# Side-chain edits at a nanobody interface with a DivIVA domain-containing protein

The target was a DivIVA domain-containing protein from Candidatus Moranbacteria bacterium.

Target sequence: MMTYDIDPNRSFEQNIFFEVKRRAHEQGVTDLNEYLDLVTEVIAEKLDDGVLTKHDDLTQLRSDLEHRFSELGDVTDEY

Starting nanobody, numbered sequentially rather than by an antibody scheme: DVQLVESGGGLVQPGGSLRLSCAASESISDFNFMAWYRQGPGEQRELVAVIFGDGGINYADSVKGRFTISRDNAKNMVYLLMSNLRPEDTAVYYCNRSIRGPWGQGTQVTVSS

A model of the two together, with the target as the first chain:
Amino acid sequence: MMTYDIDPNRSFEQNIFFEVKRRAHEQGVTDLNEYLDLVTEVIAEKLDDGVLTKHDDLTQLRSDLEHRFSELGDVTDEY
Amino acid sequence: DVQLVESGGGLVQPGGSLRLSCAASESISDFNFMAWYRQGPGEQRELVAVIFGDGGINYADSVKGRFTISRDNAKNMVYLLMSNLRPEDTAVYYCNRSIRGPWGQGTQVTVSS
């Protein structure tokens, strides 16, 4: 897979989570702090790209993504 | 369009403190985020701290509890207060409103006994 495209049938949170999960898998990220660093980087990229803006609820988005950390441990979840 | 100028770096002993400043040429209140990055000798540039437009803050694990990012919208300034500095914090520090550049000159921080 060359790049991840935005899926219009999913929320921005779901699209961002899948990107974070892909990067975490590629980089071997296994702890929460490294995961949160990736979340921060992906959110900043989406802000640069205009996919997210300051009008989105970034605090809620970061909180929701943090709570999904446990889903990274399933290396067979490729969807 | 926006110019960002880093300052406040210097030579400091381990355990010391520095405050870095990032001066913007226009209002920072509308920025989606402001961030500090650093690049050590022979290393890739890494994200250190982010303050988002909604006020949310994130720190790289390596600096949590030691560094504090803040902003002063009235002065168009973003700050990085660095405490309990270690030799591993030696780097050129950059501020930016983007993860991709363009990058300024940065400000050198050197932690050495």

All structures and binding outcomes described here were computed, and none was measured.

## CDR2 and the target surface from T40 to R62

The first mutant, G53F in CDR2, gave a large predicted gain over the starting design. Glycine had made no stable contact, whereas phenylalanine lay against target loop residues T53 and K54 and helical L58. Burying the ring probably outweighed the accompanying losses, which included a salt bridge from binder D30 to target K54. Binder N58 also gained a hydrogen bond to target D37, and this mutant became the current lead.

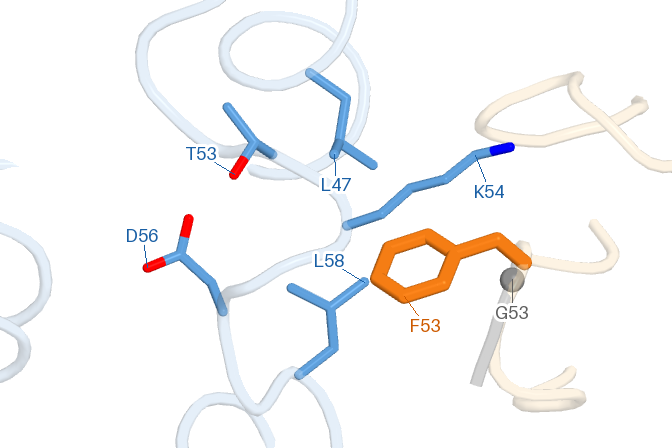
G53F beside target L47, T53, K54, D56 and L58, with the old side chain in gray, the new one in orange and target residues in blue. Here and below, any dashes link polar atoms that lie close in one sampled model; the discussion ignores those that don't recur across predictions.

D54E, at the next CDR2 position, was predicted to weaken binding greatly and was discarded. Both acids formed a salt bridge with target R62, but glutamate rested on target L58 and lacked aspartate's hydrogen bond to target T59. Binder F52 also lost contact with target A44 and L58. The extra methylene apparently preserved the charge pairing while spoiling the local fit.

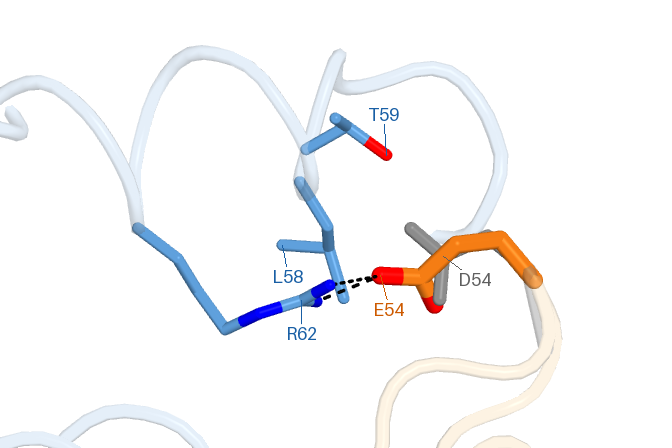
D54E with target L58, T59 and R62.

The predicted effect of F53R was strongly negative. The contacts of phenylalanine with target T53, K54 and L58 gave way to a complex that could not be modelled reliably. A positive charge may have been unwelcome beside target K54, and phenylalanine was retained.

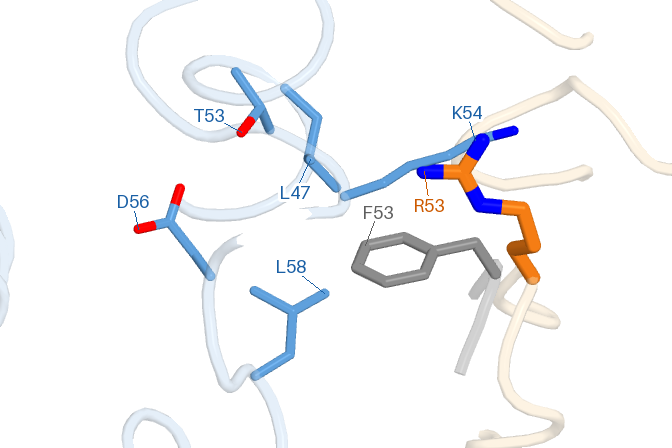
F53R superimposed on the earlier design's pose, near target T53, K54 and L58.

The CDR2 mutant V50Q/F52Y was far less likely to bind, by the model, and was dropped. In the current lead, V50 only grazed target T40, while F52 sat against target T40, I43, A44, L47 and L58. Both edits brought polar groups toward this largely nonpolar patch, but the mutant had no dependable pose and neither edit could be singled out.

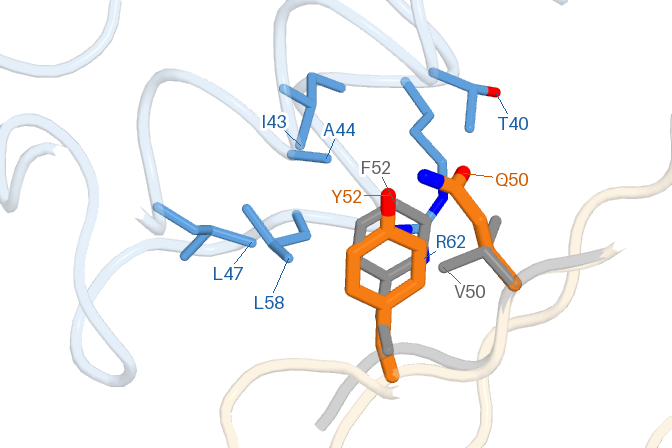
V50Q/F52Y overlaid on the earlier pose, with target T40, I43, A44, L47, L58 and R62.

## CDR3 and CDR1 around target D48

S98N in CDR3 produced a large predicted loss and was not kept. Serine had hydrogen-bonded to target D48, which asparagine scarcely reached. Although an amide can also donate hydrogen bonds, its geometry seemed to suit this site poorly.

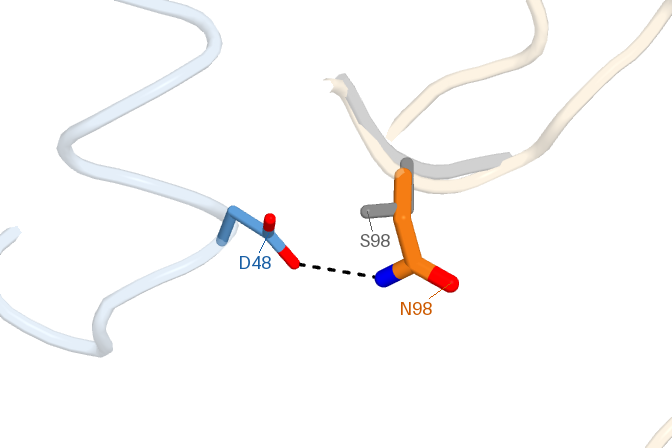
S98N beside target D48.

F33Y/S98H was predicted to improve binding and became the current lead. In CDR1, tyrosine preserved phenylalanine's packing against target A44 and L47, while adding packing and a hydrogen bond to target D48. Histidine kept serine's hydrogen bond to that aspartate and also lay against it. Fuller engagement of the carboxylate plausibly offset the loss of its salt bridge to binder R100, although this mutant did not separate the two edits.

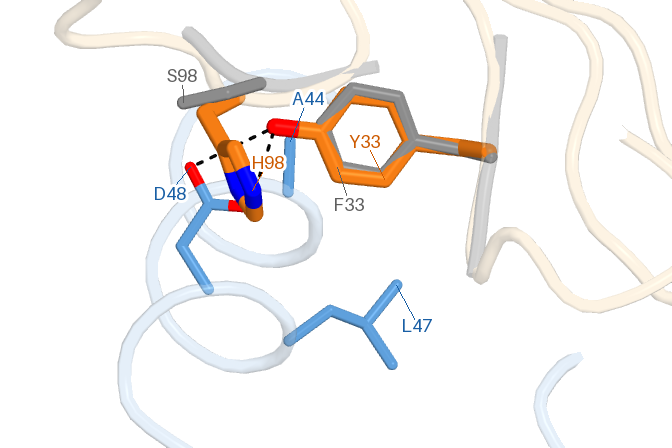
F33Y/S98H with target A44, L47 and D48.

## The three CDRs along the target helix and K54 loop

For the CDR2 pair F53N/Y59W, the predicted effect was strongly negative, and the current lead stood. F53 had covered target K54 and L58, whereas Y59 had only brushed target D37. No reliable complex emerged, so the cost could have come from losing the ring at 53, adding bulk at 59, or both.

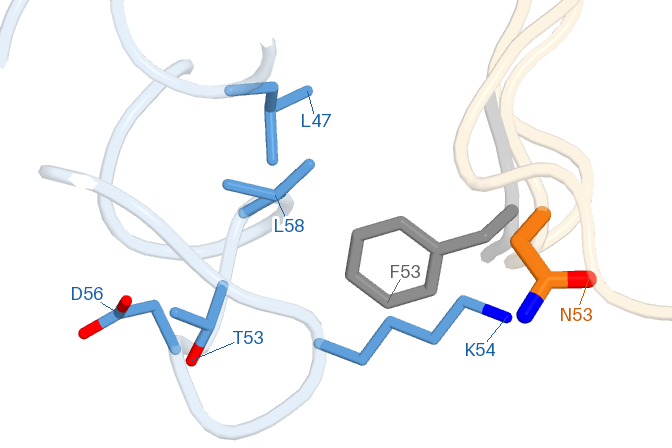
F53N placed on the earlier pose, near target T53, K54 and L58.

F53M/H98F was predicted to impair binding severely and was set aside. It replaced the ring on target K54 and L58 with a flexible chain, and the histidine bonded to target D48 with a ring lacking a donor. The mutant could not be placed with confidence, leaving each edit's share unresolved.

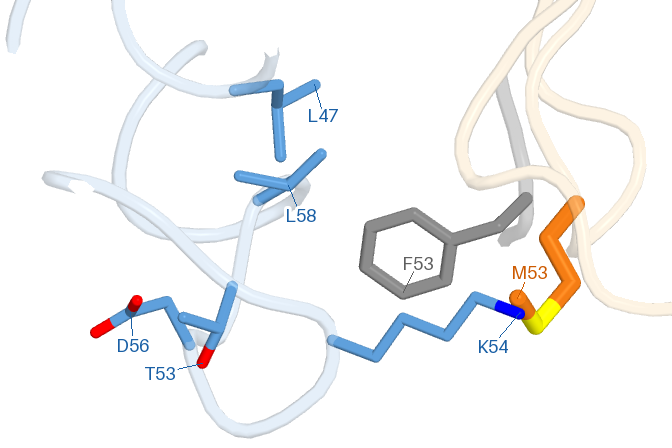
F53M overlaid on the earlier pose, with target L47, K54 and L58.

A large predicted loss also followed Y33F/I99K, which was not carried forward. Reverting to phenylalanine removed the hydroxyl that bonded to target D48. In CDR3, I99 had lain along target E41 and E45, with its backbone bonded to target D48. Lysine might seem a natural partner for these acids, but no trustworthy pose supported that pairing, and its effect could not be separated from the reversion.

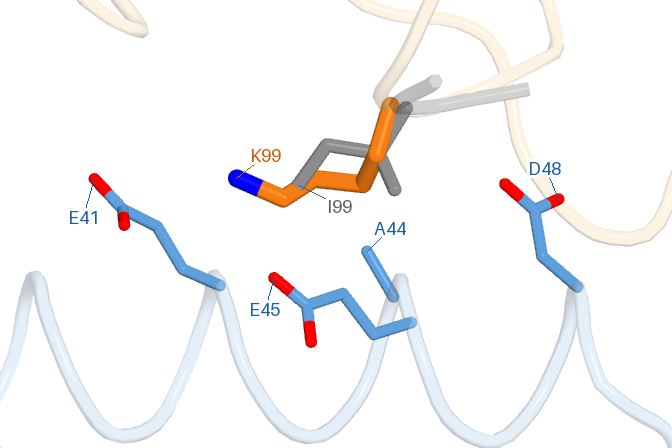
I99K with target E41, A44, E45 and D48.

D30Q/N32E in CDR1 made the nanobody much less likely to bind, by the model, and was rejected. The backbone hydrogen bond from D30 to target K54 dwindled to a marginal contact with glutamine. Glutamate at 32 retained asparagine's contact with target L47 and reached target K54, but formed no salt bridge. The lost hydrogen bond may have contributed, though the contacts did not fully explain so large a change.

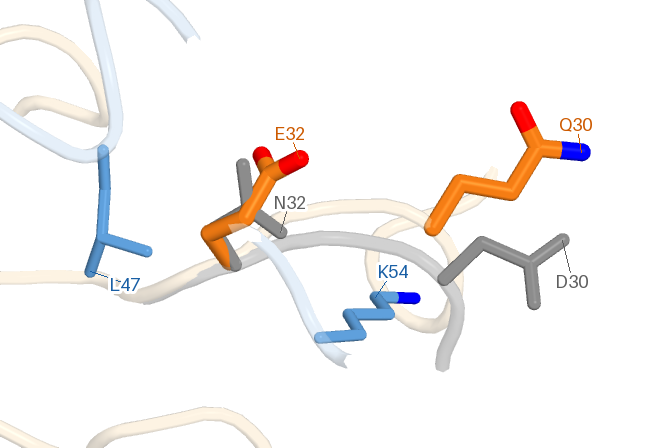
D30Q/N32E beside target L47 and K54.

The single edit D30Y was predicted to weaken binding sharply, so aspartate stayed. The hydrogen bond to target K54 had involved the backbone of D30, yet exchanging the side chain left no credible pose. Aspartate may have helped to shape CDR1, or offered a favorable charge near the lysine.

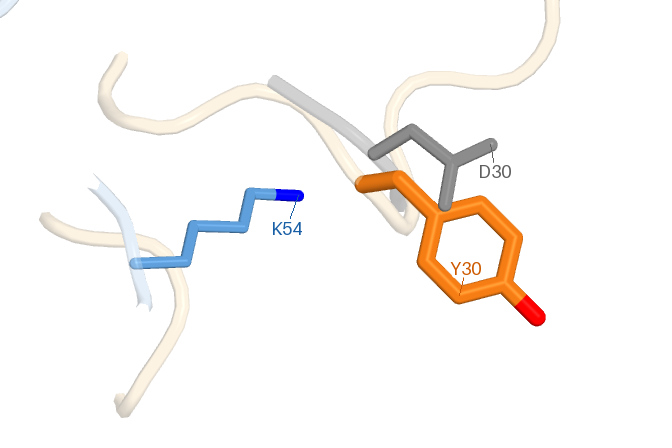
D30Y superimposed on the earlier pose, beside target K54.

## Contacts near target D37, D48 and R62

N58H in CDR2 yielded a predicted gain and became the current lead. Asparagine had hydrogen-bonded to target D37 and T40. Histidine kept the bond to D37, gave up the one to T40, and spread across target L36, D37 and T40, while binder F52 gained contact with target R62. The imidazole probably suited this mixed surface by combining a polar group with a broader face.

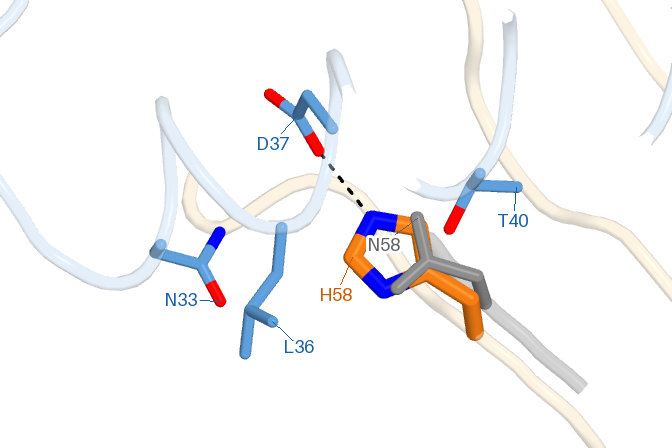
N58H with target N33, L36, D37 and T40.

Y59G/H98S left predicted binding about the same, and the current lead was retained. Binder position 59 remained peripheral to target D37, and serine at 98 still hydrogen-bonded to target D48. Binder R100 switched its salt bridge from target E45 to target D49. Unless the edits offset each other, neither ring was essential, which suggested that Y33 had supplied much of the earlier gain from F33Y/S98H.

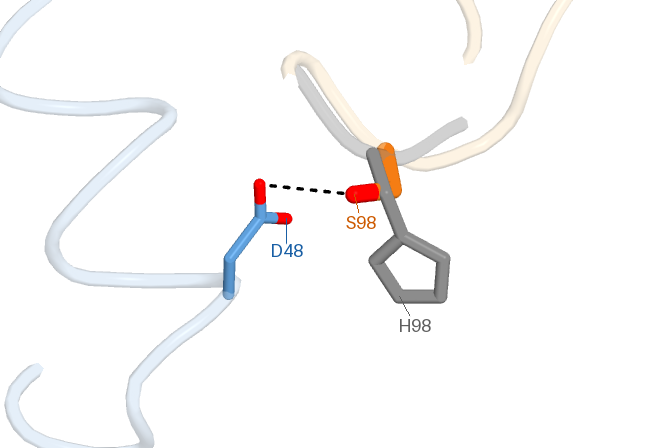
H98S beside target D48.

Y33L was predicted to impair binding greatly and was discarded. Tyrosine had spanned target A44, L47 and D48, whereas leucine reached only A44 and could not hydrogen-bond to D48. Binder F52 also lost target R62, and binder R100 lost its salt bridge to target E45. Hydrophobicity alone thus appeared insufficient at position 33 without the reach of an aromatic ring.

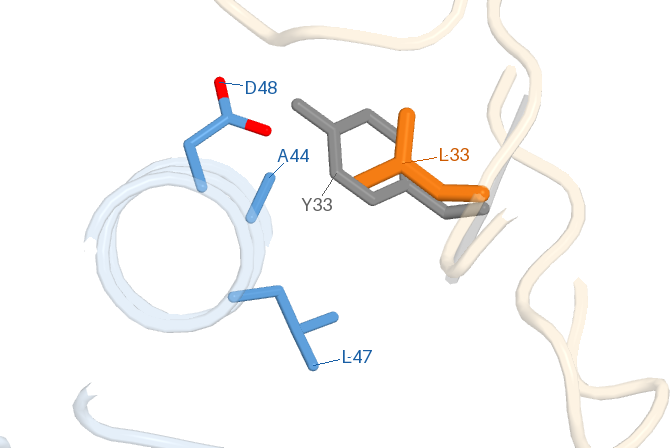
Y33L with target A44, L47 and D48.

G56P in CDR2 had a negative predicted effect, and glycine was kept. Proline pressed against target R62, which glycine had hardly touched, but binder D54 lost its hydrogen bonds to target T59 and binder F52 lost target L58. The restricted proline backbone probably shifted the loop, gaining a contact at the expense of more useful ones.

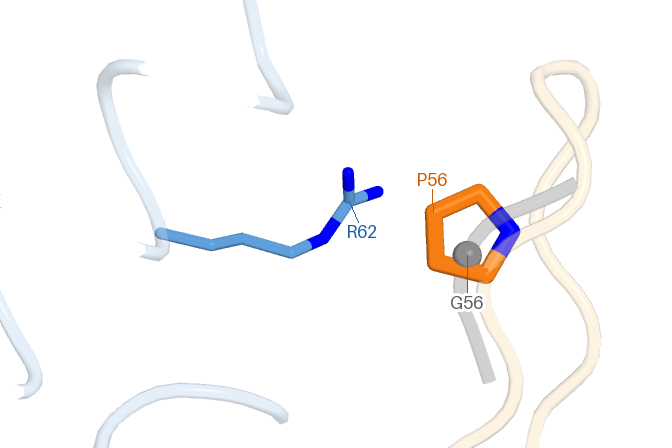
G56P beside target R62.

H98K was essentially neutral for predicted binding and did not replace the current lead. Lysine lay against target D48 without histidine's hydrogen bond and formed no salt bridge. This tolerance contrasted with S98N, perhaps because binder Y33 now supplied its own hydrogen bond to that aspartate.

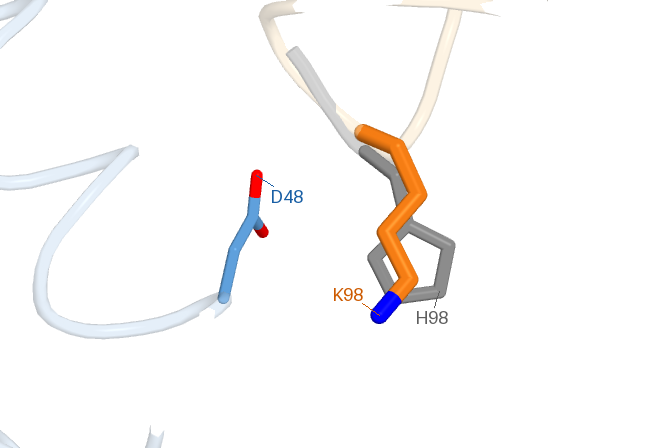
H98K beside target D48.

## The assembled interface

The best design overall carried F33Y/G53F/N58H/S98H. It showed a large predicted gain over the starting nanobody, and its interface was modelled with moderate confidence.

Final sequence: DVQLVESGGGLVQPGGSLRLSCAASESISDFNYMAWYRQGPGEQRELVAVIFFDGGIHYADSVKGRFTISRDNAKNMVYLLMSNLRPEDTAVYYCNRHIRGPWGQGTQVTVSS

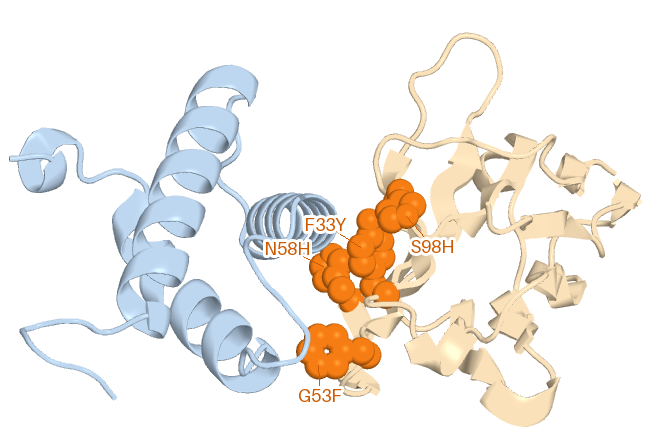
The whole final complex, with the target in pale blue, the binder in pale orange and side chains that differ from the start as orange spheres.

The predictions favored a binder that laid rings on the target's helices and adjoining loop, with precisely placed polar groups alongside. In CDR2, this meant phenylalanine at 53 against target K54 and L58, the retained F52 on the patch around target I43 and L47, and histidine at 58 over target L36, D37 and T40. The short aspartate at binder position 54 suited target T59 and R62. In CDR1, the predictions favored tyrosine at 33, bonded to target D48, and aspartate at 30 near target K54. Binder I99 covered target E41, A44 and E45, although neither it nor F52 was edited alone. With Y33 present, binder position 98 accepted histidine, lysine or, alongside Y59G, serine.

The predictions argued against arginine at binder position 53, a longer acid at 54, proline at 56, leucine at 33, tyrosine at 30 and, at least alongside F33, asparagine at 98. Although the target surface was rich in acids, no mutant that added lysine or arginine brought a predicted gain, suggesting that close packing and hydrogen-bond geometry mattered more than added complementary charge.